# Mutational analysis of a minibinder against a DUF433 domain-containing protein

The site on this DUF433 domain-containing protein from Halomonas zhuhanensis is mostly helical and mixes nonpolar side chains with charges of both signs. A binder must cover the former without stranding the latter away from water or a partner.

Target sequence: MHGTCFNRVTFDPSIYNGKACIKNSQVPISTIVRKLASGSSAEQLLADNPYLEDKDILQALEYAAVCVTEIDRRRQGTDLT

Starting 88-residue minibinder: SPEDEIERLLFDLAKVFVRVLMDFYRKKKRGKPPNPEDVMKKLAKVVHKVLHKMSPRFGKKISPNKSKKAVKKLIKLLVDGIVYIVDQ

All structures and outcomes here reflect computed predictions, not laboratory measurements. The binder initially meets the target through helices 1 and 4. Each step mutates the reference, meaning the best binder so far.

Step 1. Under R8Y, Y25N and V83D, the interface is predicted to become far weaker. No reliable pose emerges. In the reference, helix 1 places R8 near target R75, while Y25 lies against target A42, I57 and L58 and hydrogen-bonds to D54. On helix 4, V83 meets target S30 and R34. Lost nonpolar packing is a plausible cause.

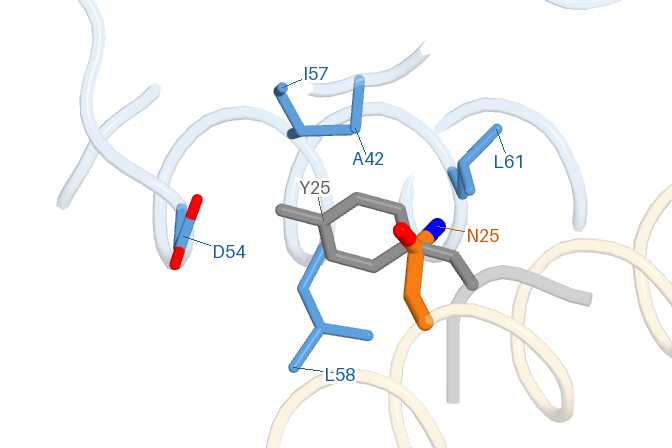
Y25N beside target A42, D54, I57, L58 and L61, with the old side chain gray, the new one orange and the target blue. Dashes in these pictures mark polar contacts in a single prediction; the description keeps to bonds found in a majority of the models.

Step 2. L21P presumably makes the binder inferior to the reference. Leucine on helix 1 rests against target L61, which proline hardly reaches. Proline also lacks a backbone amide hydrogen, so it may disturb the helix too.

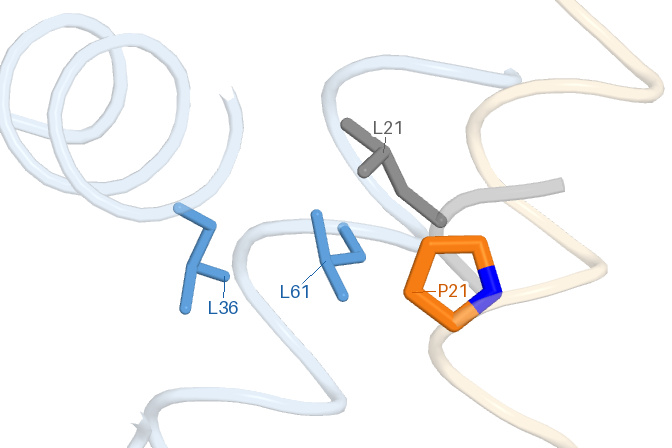
L21P with target L36 and L61.

Step 3. K28A, A70I and V79T are together predicted to enhance affinity. On helix 1, A28 gives up lysine's salt bridge to target D54. On helix 4, T79 retains valine's contacts with target R34 and A37, and position 70 has no persistent contact before or after. Binder R8 no longer approaches target R75, which may relieve repulsion, but no mutation can be credited individually. This variant becomes the reference.

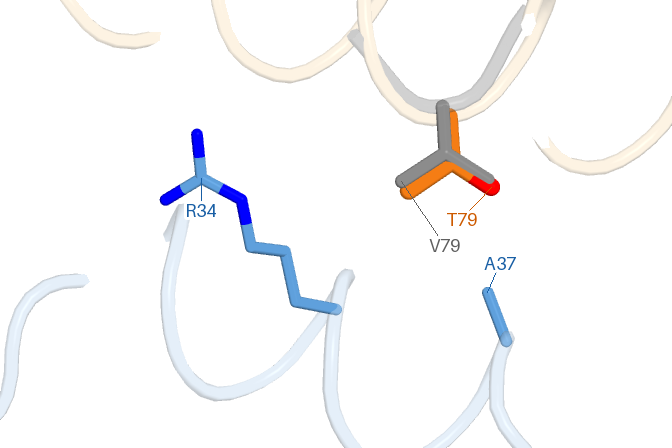
V79T with target R34 and A37.

Step 4. Against the reference, F11L likely ties on binding. Leucine on helix 1 keeps contact with target I71 and D72 but loses R75. A new salt bridge from binder D4 to that arginine, and added packing on target V68 and I71, may compensate. F11 is retained.

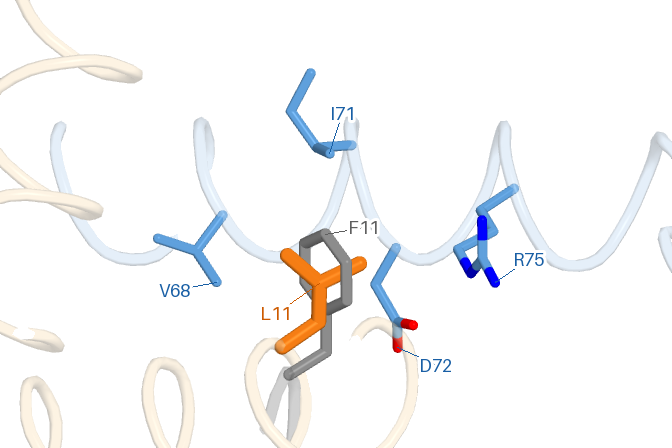
F11L with target V68, I71, D72 and R75.

Step 5. With E7I, F17Y and A28P, all on helix 1, the modelled binder ends up binding worse. Positions 7 and 17 now only graze target R75 and A37, respectively, and position 28 loses its marginal contacts. Binder L21 and K29 also lose packing, consistent with proline disturbing the helix.

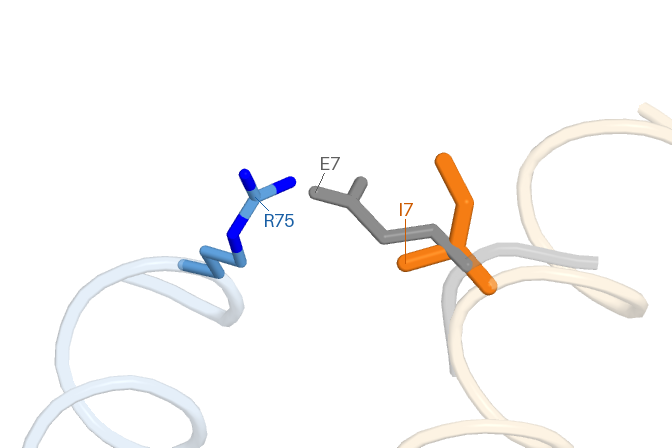
E7I with target R75.

Step 6. Under F11L, L21V and R26M, the computed interface becomes far weaker. L11 again loses target R75. V21 keeps target L36 and L61 but loses A37, while M26 preserves arginine's contact with target L58. Because F11L alone is neutral, the shorter V21, the lost charge at 26 or the combination is probably responsible.

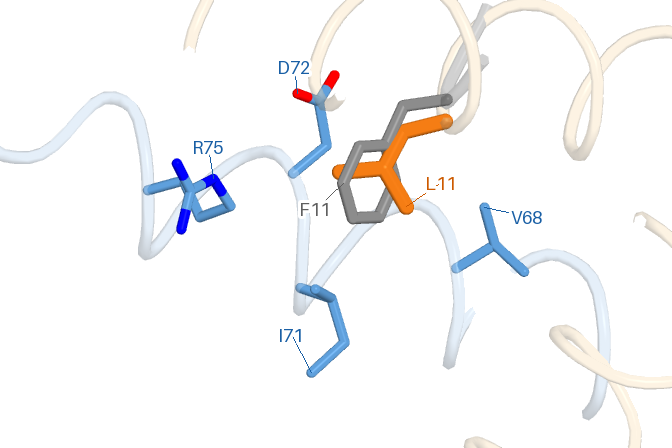
F11L with target V68, I71, D72 and R75.

Step 7. R8Y, F11M and M22F are expected to leave the binder inferior to the reference. Y8 gains target Q76, M11 exchanges target R75 for V68, and F22 extends from target L61 to L58 and E62. Helix 1 thus touches more of the target, and the contacts do not explain the decline.

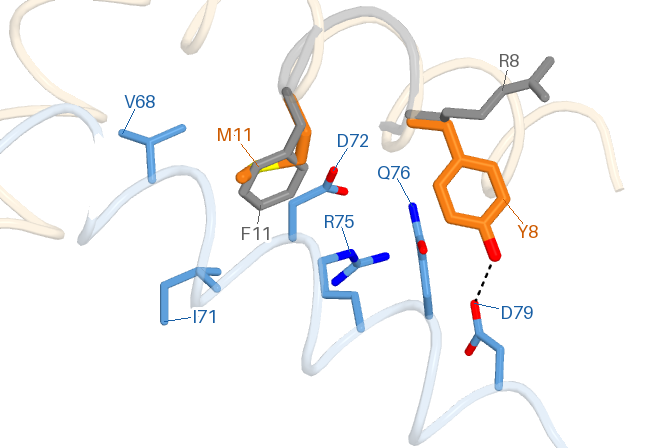
F11M and R8Y with target V68, I71, D72, R75 and Q76.

Step 8. T79W, V83W and V86F are predicted to reduce affinity sharply. No dependable pose is obtained. The original compact side chains on helix 4 sit against target I29, S30, R34, A37, Y63 and A64, where large aromatic rings probably cannot all fit.

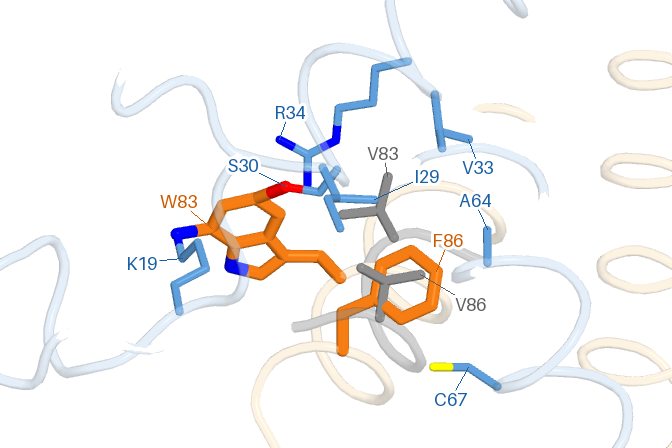
V86F and V83W with target I29, S30, V33, R34, A64 and C67.

Step 9. Against the reference, R8M, Y25R and V83R likely lose on binding by a wide margin. The binder's placement becomes uncertain. R8 has no lasting contact to give up, but Y25R removes the aromatic ring from target I57 and L58. V83R puts a positive charge where valine meets target R34, suggesting repulsion.

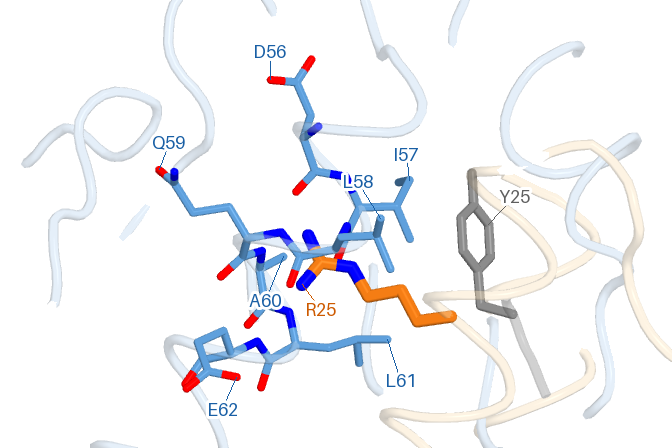
Y25R, laid onto the earlier design's pose, with target I57, L58, L61 and E62.

Step 10. With E7I, F11K and L21F, predicted binding ends up far worse. The new contacts cannot be assigned with confidence. In the reference, E7 and F11 both meet target R75, and L21 fits against target L36, A37 and L61. Lysine may repel the arginine, and phenylalanine may crowd the leucine's site.

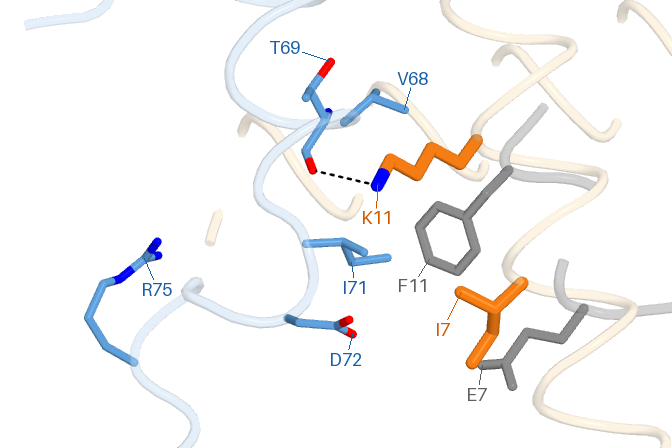
F11K and E7I with target V68, I71, D72 and R75.

Step 11. Under I85V, the modelled interface becomes weaker. Isoleucine on helix 4 contacts target C67 and V68, whereas valine contacts C67 and I71. One carbon fewer apparently covers this nonpolar patch less well.

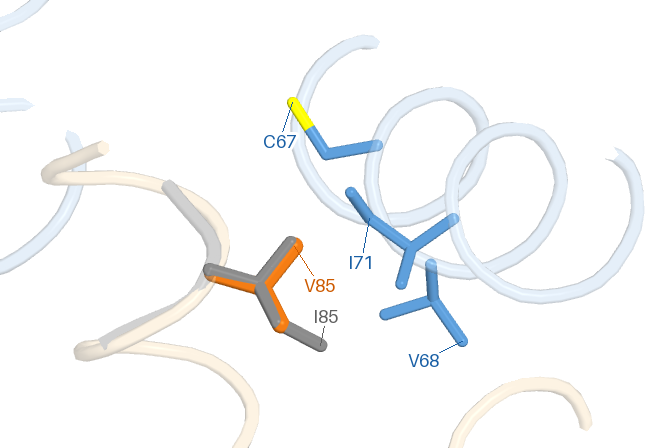
I85V with target C67, V68 and I71.

Step 12. E7L, V18A and Y25L presumably make the binder far inferior to the reference. No trustworthy pose results. The mutations remove the acid beside target R75, shrink the side chain over target A65 and eliminate the hydroxyl bonded to target D54. Their separate effects are unresolved.

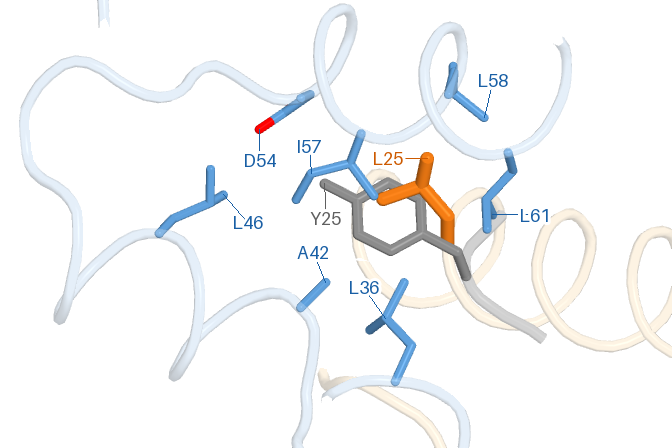
Y25L with target L36, A42, D54, I57 and L58.

Step 13. V18I is predicted to enhance affinity. Valine on helix 1 contacts only target A65, while isoleucine also reaches L61 and A64, and binder K15 gains target V68. The extra carbon probably fills space left above the small alanines. V18I joins the reference.

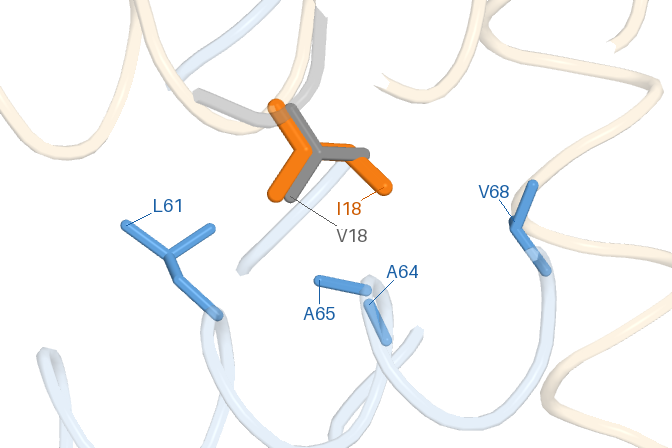
V18I with target L61, A64, A65 and V68.

Step 14. Against the reference, E7Q, F17W and R26Y likely lose on binding. In this reference E7 forms a salt bridge with target R75, which Q7 merely touches. W17 and Y26 keep target A37 and L58, respectively, so the added aromatic bulk finds no new partners. Which change matters is unclear.

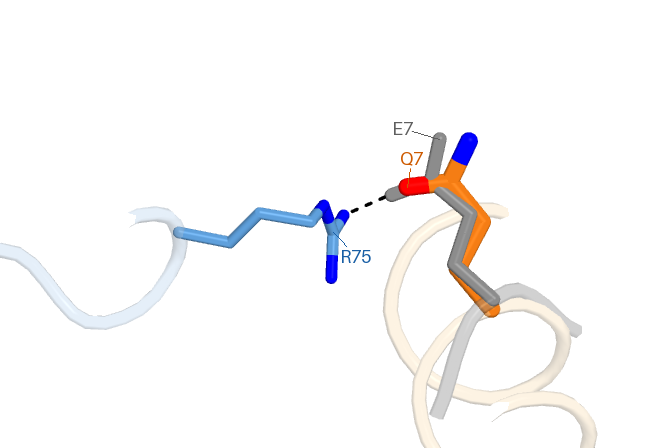
E7Q with target R75.

Step 15. With E7D, the binder is expected to bind about as well as before. The shorter acid preserves the salt bridge to target R75, suggesting some latitude in length here. The reference keeps E7.

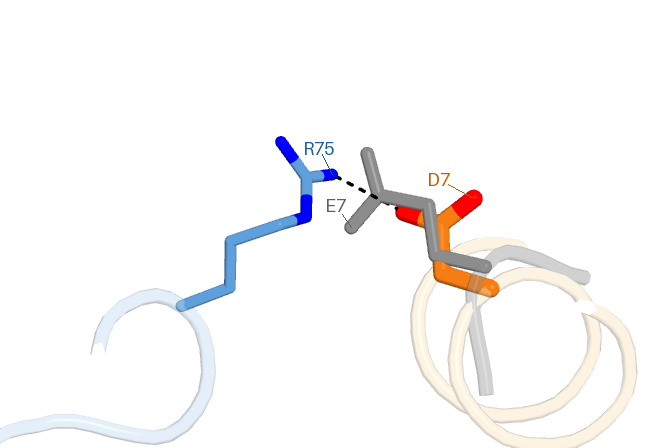
E7D with target R75.

Step 16. Under E7G, Y25R and K29N, the interface is predicted to become weaker. G7 and N29 lose salt bridges to target R75 and D54, respectively, and binder R26 leaves target L58. R25 retains target A42, I57 and L58 and pairs with E43 and D54, but these new salt bridges apparently do not offset the losses.

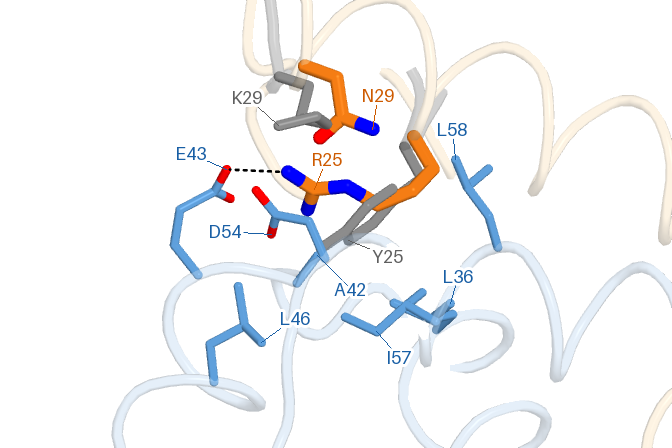
Y25R and K29N with target A42, E43, D54, I57 and L58.

Step 17. M22V, Y25I and V86I presumably leave the binder far inferior to the reference. V22 loses target E62, and I86 loses target Y63. I25 gains target L36 but forfeits the hydrogen bond to D54. Binder K15 and L21 also shed contacts, and a new salt bridge from R26 to target E62 seemingly fails to compensate.

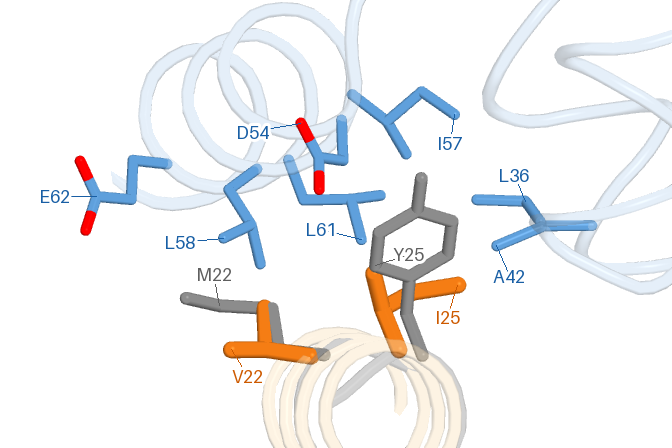
Y25I and M22V with target L36, D54, I57, L58, L61 and E62.

Step 18. E7I, K29R and V39Q are together predicted to enhance affinity. I7 replaces the salt bridge to target R75 with packing, showing that an acid is not essential there. R29 on helix 1 keeps the salt bridge to target D54 and adds A42 and L46. Q39 on helix 2 newly brushes the target's G39–S41 loop. Arginine's broader reach may help, although its effect is not isolated. All three mutations are kept.

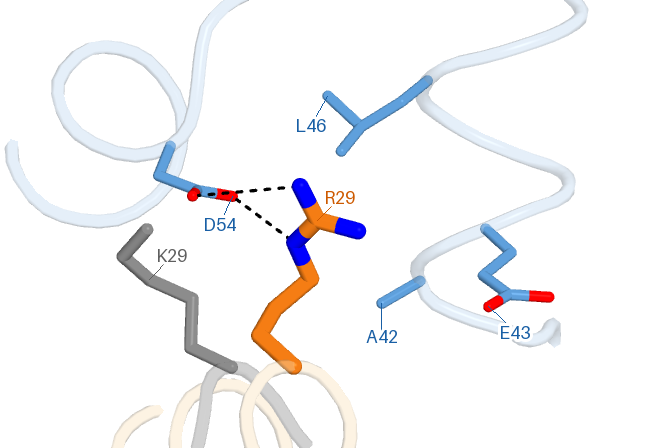
K29R with target A42, E43, L46 and D54.

The best design overall comes from step 18 and carries E7I, V18I, K28A, K29R, V39Q, A70I and V79T. Its interface is modelled with confidence, and its predicted binding is far better than that of the starting design.

Final sequence: SPEDEIIRLLFDLAKVFIRVLMDFYRKARRGKPPNPEDQMKKLAKVVHKVLHKMSPRFGKKISPNKSKKIVKKLIKLLTDGIVYIVDQ

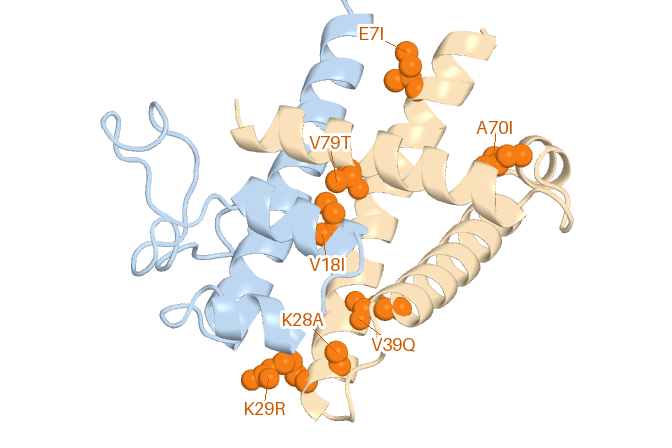
The final complex, with the target pale blue, the binder pale orange and side chains that differ from the start as orange spheres.

The predictions favor closely fitted aliphatic side chains over the target's nonpolar surface. Single mutations support isoleucine over valine at binder position 18, facing target L61, A64 and A65, and at 85, facing target C67, V68 and I71. They also support leucine over proline at 21, while position 11 accepts phenylalanine or leucine.

Combined mutations suggest keeping Y25, which offers both a ring for target I57 and L58 and a hydroxyl for D54, with a long basic residue at 29 serving the same aspartate. Compact residues appear to suit binder positions 79, 83 and 86. Position 7 tolerates either acid and, in the final combination, isoleucine. Binder K15 and D87 form salt bridges with target D72 and K19, respectively, though neither is tested by mutation.

The predictions argue against proline within helix 1, replacing Y25, charge at 83 and several bulky aromatics together on helix 4. Additional contacts alone do not ensure better predicted binding.